Reading a Minibinder Interface on a Penicillium PPPDE Domain Protein

This tutorial follows a 70-residue minibinder as its side chains are changed against one patch of a PPPDE domain-containing protein from Penicillium. The starting design and the target are given first, since every question below depends on them.

Target sequence: MYLSELPISDAPVNRGSTPGSPPTDTYQLFLALYHRGELSLGDYRLRLGFSAYHWAILVFDTQRDRYYAYDVTDGSSPDPVVRRDLNPDFQWTYRVKNYVHPESCDSLLIRMAIGEVSDGIGPETIKMLLQSVQLPVKSAYPPQNCVNWIRAVLHKLRFHGYARNLHNIEMTIDRALAYADLRMSDPVNSVAIVDHLGNELLPSTRMK

Starting design: MILFSESFEKIPKIERKLIILFIKILNMMIKAGASKEEIEKAAKRGSNVLPSEEAKKEFLKQLKEQGIID

This is the structural model for those sequences.
Amino acid sequence: MYLSELPISDAPVNRGSTPGSPPTDTYQLFLALYHRGELSLGDYRLRLGFSAYHWAILVFDTQRDRYYAYDVTDGSSPDPVVRRDLNPDFQWTYRVKNYVHPESCDSLLIRMAIGEVSDGIGPETIKMLLQSVQLPVKSAYPPQNCVNWIRAVLHKLRFHGYARNLHNIEMTIDRALAYADLRMSDPVNSVAIVDHLGNELLPSTRMK
Amino acid sequence: MILFSESFEKIPKIERKLIILFIKILNMMIKAGASKEEIEKAAKRGSNVLPSEEAKKEFLKQLKEQGIID
Repeated sequence: MYLSELPISDAPVNRGSTPGSPPTDTYQLFLALYHRGELSLGDYRLRLGFSAYHWAILVFDTQRDRYYAYDVTDGSSPDPVVRRDLNPDFQWTYRVKNYVHPESCDSLLIRMAIGEVSDGIGPETIKMLLQSVQLPVKSAYPPQNCVNWIRAVLHKLRFHGYARNLHNIEMTIDRALAYADLRMSDPVNSVAIVDHLGNELLPSTRMK
Repeated sequence: MILFSESFEKIPKIERKLIILFIKILNMMIKAGASKEEIEKAAKRGSNVLPSEEAKKEFLKQLKEQGIID
């Protein structure tokens, strides 16, 4: 039923009431920024603004000490089996990665806590919710990118009560940019994991 | 460029670092030929990011002393 053919089903599509996660599990949500190498530096950073970084949502499984990552990308998608690019037109696509390890990602700069979910709400619920957010429109004016998608995602997460501390989404985005900039300029003496106000979170909230 | 004062030292460490960073970015924008309107918008964004009123005041003071804003 769910795998090969969606039936002409009279069952509601409300899978939010039966999430894929056990009710006792707790997940922390983060807004995450990744550097783009030289595009995040100097004159490129000034010209690119928010898009000087790559923006994503991370969901941290506090019980299993592992992350899920959610973003959009217009980049190449080479397939080594087919030996061609599956995204030759650079269309925006929704991407989900399971069991990522931030400690092994050299480009990750900052994780800003935006909320927490539990009681059967978890990575699958977040995956489905974020899948419903409109992708950046390639021909739009003004131009759209992953930051447009992130704004819409933050609004949707707040609307569903998953990011309750987000009182000002534009300030949150501005603050995340500032902390990423600080990480780029002073990686040794800067904070990698912060709450929504920019206060350092305890080391026990970091993934190894 | 930034003169440390007693009021600056009372500002939380992270906000002091942000003030220094924002001033550096604004000076880079000026050197790159950013308009007065662009500079003022970026300064307002920096001020809004700073959680404490003491940090906002010190940031604004430094910007005026350095001629970055009026």

How does the starting design sit? Its first helix does most of the work. Ile14 rests against the target's Tyr179, and Leu18 against Ala178 and Tyr179. Lys17 lies over the target's Leu182, forms a salt bridge with Asp186 and hydrogen-bonds to the backbone of Asn189. Further along, Leu21 meets Asp181 and Leu182, Phe22 meets Ala178, and Met28 and Met29 cover Leu46, with Met28 also reaching Gly42. The second helix adds two contacts: the binder's Arg45 pairs with the target's Asp174, and Val49 sits against Asp174 and Arg175, its own backbone hydrogen-bonding to Arg175. The site is therefore mixed, with greasy patches bordered by charge.

The effects on binding described here are plausible, but they are predictions, as are the structures; nothing has been measured. In each round, substitutions are made in the incumbent, the best design so far, and the result is compared with it.

What happens if both helices are altered at once, with M28I/V49Y? Met28 covers the target's Gly42 and Leu46 from helix 1, while Val49 fills a small space beside Asp174 and Arg175 from helix 2. The variant ranks far worse, and the incumbent stays. The prediction no longer settles on a trustworthy placement, so there are no new contacts to interpret. Tyrosine is much larger than valine and may not fit there, but the pair doesn't show which substitution does the harm.

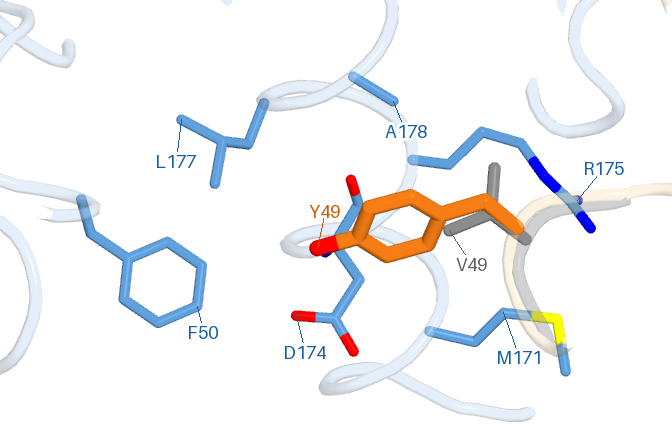
Close-up of V49Y, with the variant laid onto the earlier design's pose: old side chain gray, new one orange, and target residues including Asp174, Arg175 and Ala178 blue. Throughout, dashed lines are the polar contacts of just the one model drawn; only those that persist from model to model count as bonds in the text.

Can two neighbors on helix 1 trade identities, as in L21F/F22L? Leu21 touches the target's Asp181 and Leu182, and Phe22 touches Ala178. The overall greasiness is unchanged; only the places of the large and small side chains differ. This variant scores far below the incumbent, which is kept. Again the docked arrangement can't be relied on. Because both positions remain nonpolar, size and shape are the likelier problem, though the two effects can't be separated.

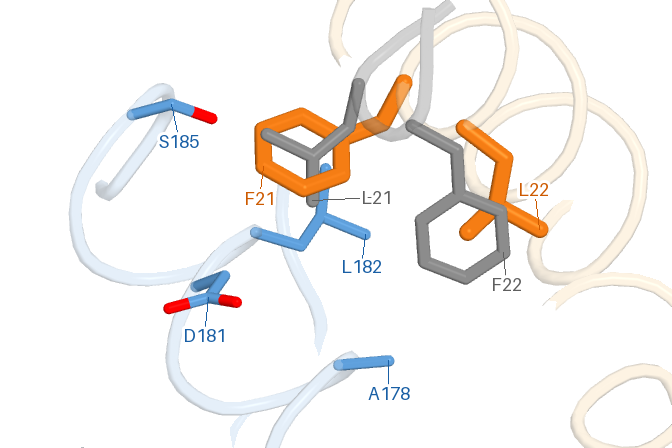
Close-up of L21F and F22L near the target's Ala178, Asp181, Leu182 and Ser185.

What if one end of the interface turns polar while the other gains a little bulk, through I14N/V49I? Ile14, early in helix 1, leans on the target's Tyr179; Val49 has its place by Asp174 and Arg175. The double variant is a poorer predicted binder, so neither substitution is carried forward. Ile49 keeps the old contacts, backbone hydrogen bond included, and adds Ala178. Asn14 makes only loose contact with Tyr179, Val191 and Glu200. Losing a greasy side chain beside an aromatic ring may explain the drop, but the pair leaves that open.

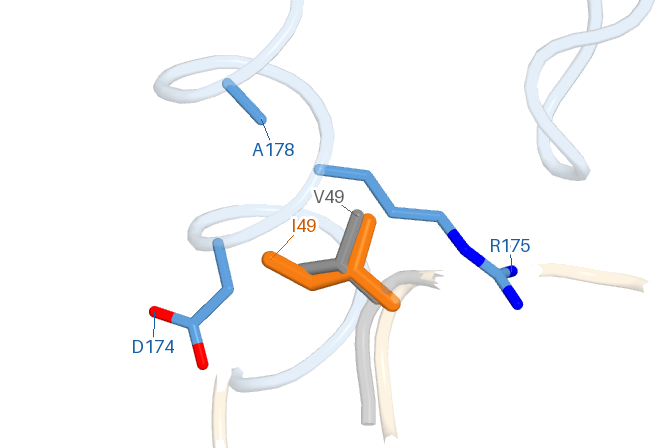
Close-up of V49I beside the target's Asp174, Arg175 and Ala178.

How much does helix 2 tolerate? Consider R45N/V49W. The binder's Arg45 forms a salt bridge with the target's Asp174, and Val49 sits close by against Asp174 and Arg175. The result is expected to be a far weaker binder, and the incumbent holds its place. No dependable pose emerges. Asparagine has no charge to offer Asp174, and tryptophan is far bulkier than valine; either change, or both, could be responsible.

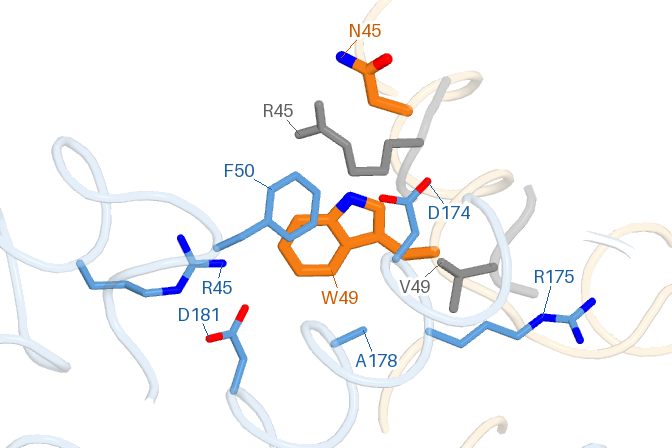
Close-up of V49W and R45N near target residues including Asp174, Arg175 and Ala178.

Would a polar side chain suit the middle of helix 1? The substitutions are I25Q/P51T. Ile25 only grazes the target's Leu46 and Asp181, and Pro51, in the loop after helix 2, lightly meets Arg175 and Leu197. This variant ranks better and becomes the new incumbent, so Gln25 and Thr51 are carried forward. Gln25 now hydrogen-bonds to Asp181, while Thr51 has just a slight contact with Arg175. A polar group facing an acidic residue is a sensible source of the gain, but Thr51 arrived at the same time and its share is unknown.

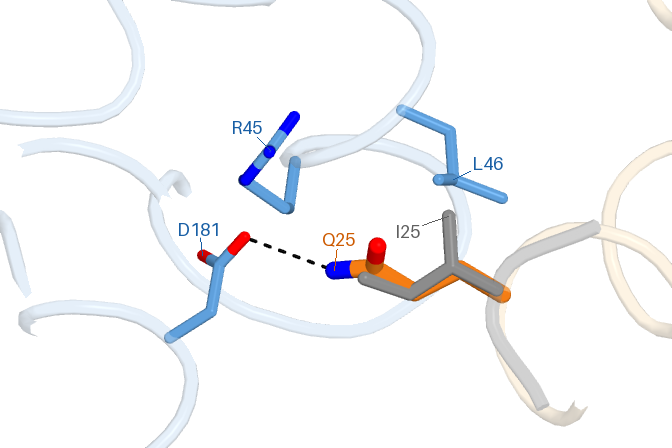
Close-up of I25Q near the target's Arg45, Leu46 and Asp181.

Does a residue that faces away from the target matter? G46A tests a helix 2 position with no lasting target contact, right beside the binder's Arg45. The variant scores level with the incumbent, which stays. Ala46 touches nothing on the target either. Next door, Arg45 shifts its packing from Asp174 toward the target's Phe50, a rearrangement that makes no clear difference to the predicted binding.

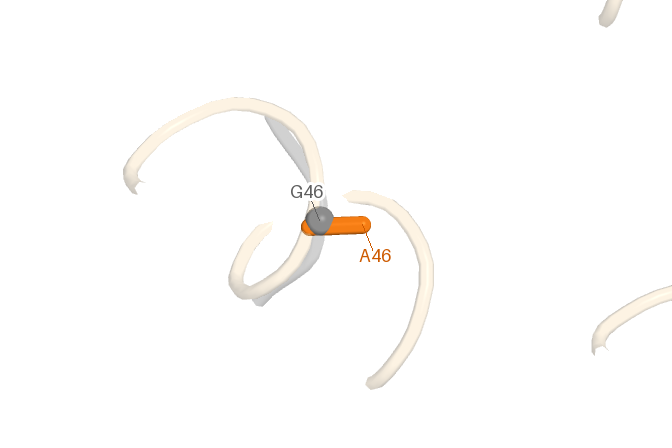
Close-up of G46A, with no target residue close enough to be drawn.

Must the side chain over the target's Leu46 be methionine? M29L asks this directly on helix 1, where Met29 lies against that leucine. The two designs rank about equally, and Met29 is retained. Leu29 makes the same contact. Both side chains are nonpolar and similar in size, which probably explains why the exchange costs nothing.

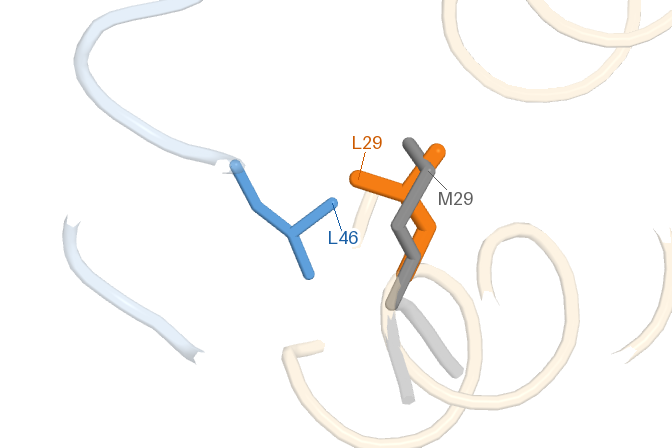
Close-up of M29L against the target's Leu46.

What about placing an amide in the greasy stretch of helix 1? In L18N, the leucine being replaced rests against Ala178 and Leu182 of the target. The variant is a far poorer predicted binder, and Leu18 remains. The binder loses any reliable placement. Here there is only one substitution to consider, so the loss belongs to it: a polar side chain seems a bad match for these nonpolar neighbors.

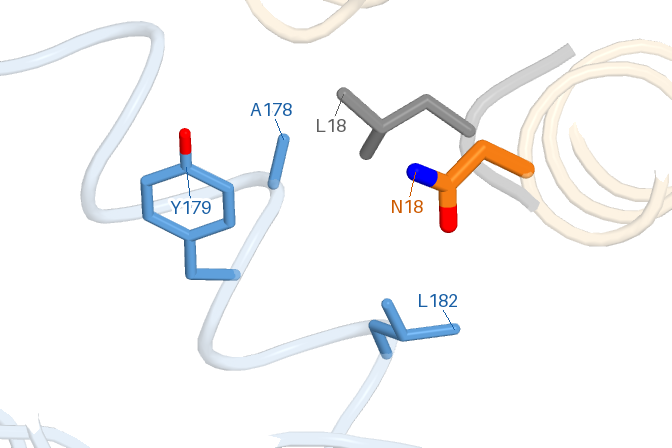
Close-up of L18N near the target's Ala178, Tyr179 and Leu182.

Can bulk be moved from one methionine to the next, as in M28F/M29A? Met28 covers the target's Gly42 and Leu46, and Met29 shares Leu46. The pair comes out about even with the incumbent, which is unchanged. Phe28 turns to Gly42 and Asp43, and Ala29 still meets Leu46. One reading is that the large ring makes up for the small alanine, although two separately harmless changes would look the same.

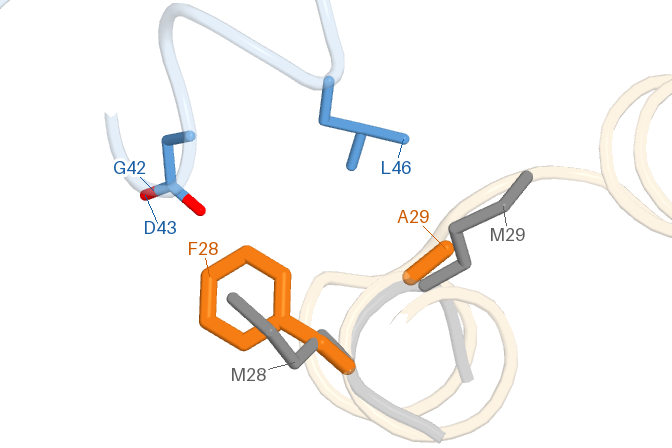
Close-up of M28F and M29A near the target's Gly42, Asp43 and Leu46.

If a polar side chain is accepted at position 25, would a positively charged one be too? The round joins two substitutions, Q25R/V49I. Gln25 hydrogen-bonds to the target's Asp181, and Val49 keeps its contacts with Asp174 and Arg175. The variant ranks far worse, so Gln25 and Val49 stay. Arg25 does form a salt bridge with Asp181, but it also brings its positive charge close to the target's own Arg45. Ile49 holds its neighbors and adds Ala178, while Met28 loses Leu46. Repulsion between like charges is a reasonable suspect, not a proven one.

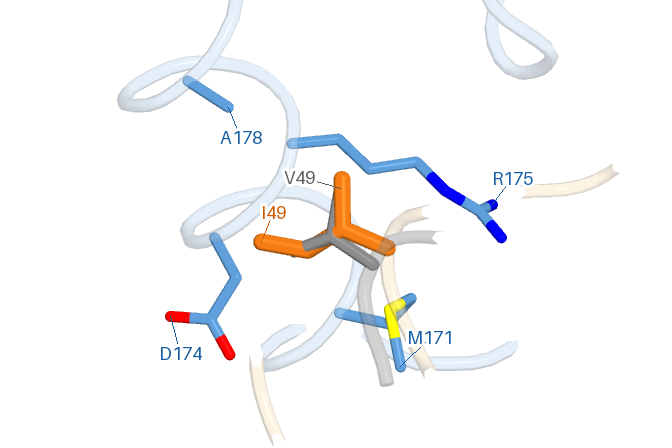
Close-up of V49I near the target's Met171, Asp174, Arg175 and Ala178.

What follows from trimming both helices with M28V/R45A? Met28 reaches Gly42 and Leu46, and the binder's Arg45 holds its salt bridge with the target's Asp174. This one is expected to be a weaker binder, and the incumbent continues. Val28 keeps Leu46 but gives up Gly42, and Ala45 has no lasting contact. Gln25 moves onto Leu46 as Met29 leaves it. The lost charge pairing offers a likely reason, though the shorter side chain at 28 may contribute.

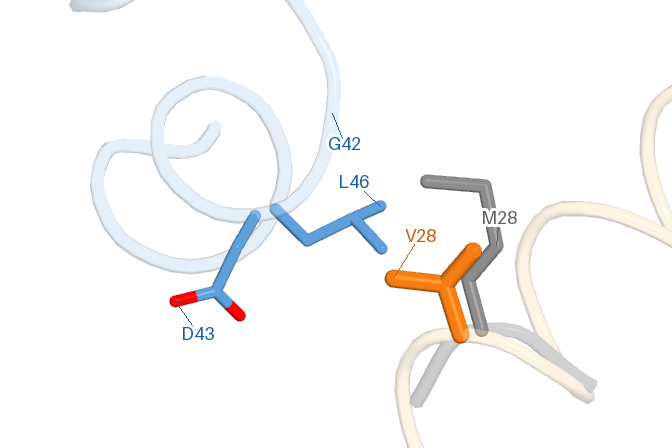
Close-up of M28V near the target's Gly42, Asp43 and Leu46.

Position 14 returns on its own: what does I14T do? In the incumbent, Ile14 spans the target's Tyr179, Leu182 and Gly198. The threonine variant scores above it and becomes the new incumbent, with Thr14 joining Gln25 and Thr51. Yet Thr14 touches only Tyr179. Fewer contacts accompany a better prediction, so the contacts don't explain this gain.

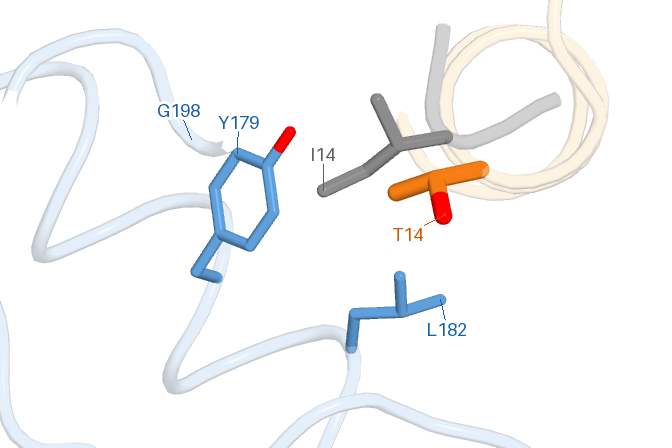
Close-up of I14T near the target's Tyr179, Leu182 and Gly198.

Can substitutions far from the interface shift the balance? M1S/K41E changes the first residue, in a loop, and a lysine on helix 2; neither has a steady target contact. The variant is on a par with the incumbent, which is kept. Ser1 and Glu41 also stay clear of the target. Even reversing a charge at 41 makes no clear difference, which fits its distance from the site.

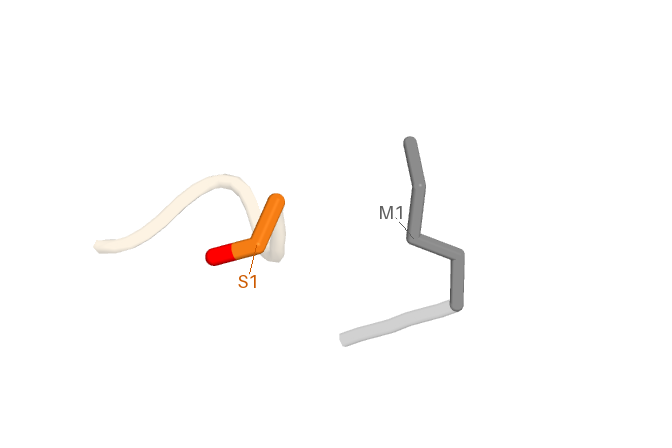
Close-up of M1S, with the old binder laid onto the new pose and no target residue close enough to be drawn.

Could aromatic rings replace a charge and a methionine, as in K17Y/M29F? Lys17 lies over the target's Leu182, bridges to Asp186 and hydrogen-bonds to the backbone of Asn189; Met29 covers Leu46. The pair ranks worse, and Lys17 and Met29 remain. Tyr17 still contacts Leu182 and Asn189, but the salt bridge and hydrogen bond are gone. Phe29 stays on Leu46. Losing the positive charge opposite Asp186 is the more visible change, though Phe29 can't be cleared.

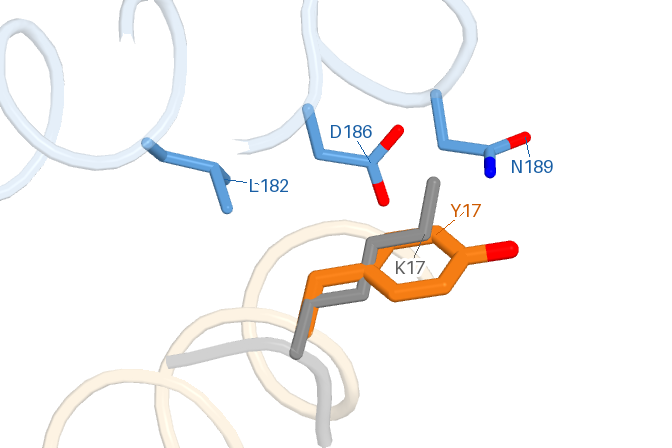
Close-up of K17Y near the target's Leu182, Asp186 and Asn189.

Does position 28 need to be greasy at all? M28Q/F59L replaces the methionine over Gly42 and Leu46, along with a helix 3 phenylalanine that has no steady target contact. The outcome is a near tie, and the incumbent stays. Gln28 makes only passing contact with Leu46, Met29 drops its own contact there, and Leu59 remains apart from the target. This edge of the interface appears forgiving in the prediction, even when contacts thin out.

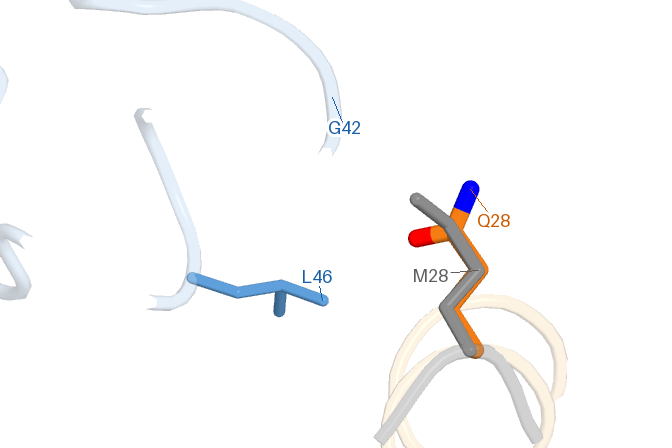
Close-up of M28Q near the target's Gly42 and Leu46.

And does the negative charge at position 6 matter? E6S removes it from a loop that makes no steady contact with the target. The variant and the incumbent are predicted to bind about equally well, so Glu6 stays. Ser6 has no target contact either, in keeping with a position outside the interface.

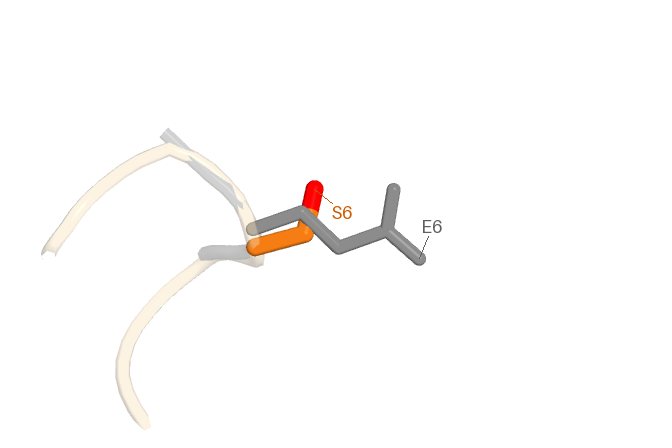
Close-up of E6S, with no target residue close enough to be drawn.

The rounds end here, and the overall best is the starting design with I14T, I25Q and P51T. It ranks far better than the start, with a confidently predicted interface.

Final design: MILFSESFEKIPKTERKLIILFIKQLNMMIKAGASKEEIEKAAKRGSNVLTSEEAKKEFLKQLKEQGIID

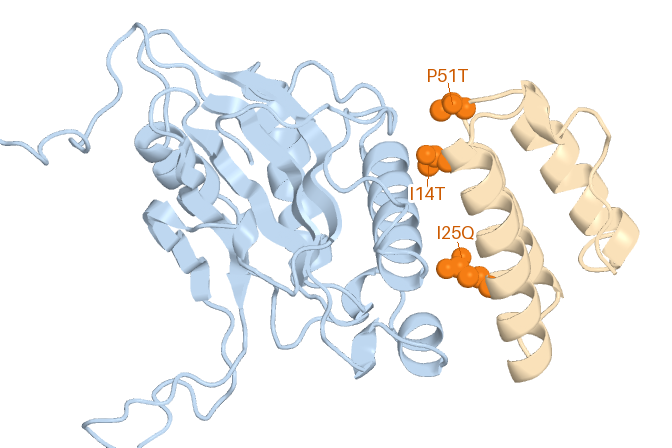
The whole final complex, with the target pale blue, the binder pale orange, and the side chains that differ from the start, at positions 14, 25 and 51, as orange spheres.

So what does this target want from a binder? The predictions favor a nonpolar core on helix 1, set against the target's Ala178, Tyr179 and Leu182. Leu18 is the clearest case, since asparagine alone undoes the pose. Leu21 and Phe22 also look best left in their original order, though they were only exchanged together.

Around that core, the predictions favor charge and polarity matched to the target. Lysine at 17 can pair with Asp186, and arginine at 45 with Asp174; each was replaced only alongside another substitution, and every such pair lost ground. At 25, glutamine facing Asp181 belongs to a favorable pair, whereas arginine, near the target's Arg45, belongs to a very poor one. At 14, threonine alone is favored over isoleucine, for reasons the contacts don't reveal; asparagine appeared only in a losing pair.

Valine at 49 is the safe choice. Tyrosine and tryptophan both came with lost poses, and isoleucine with two losing pairs, yet isoleucine kept its contacts and may not be to blame. Over Leu46, position 29 accepts leucine, and alanine when 28 is phenylalanine. Position 28 tolerates phenylalanine or glutamine in the pairs tried, while isoleucine and valine appeared only in losing ones.

What the predictions advise against, then, is a polar side chain at 18, large rings at 49, and giving up the charges at 17 and 45. Changes at 1, 6, 41, 46 and 59, away from the target, offer little to gain.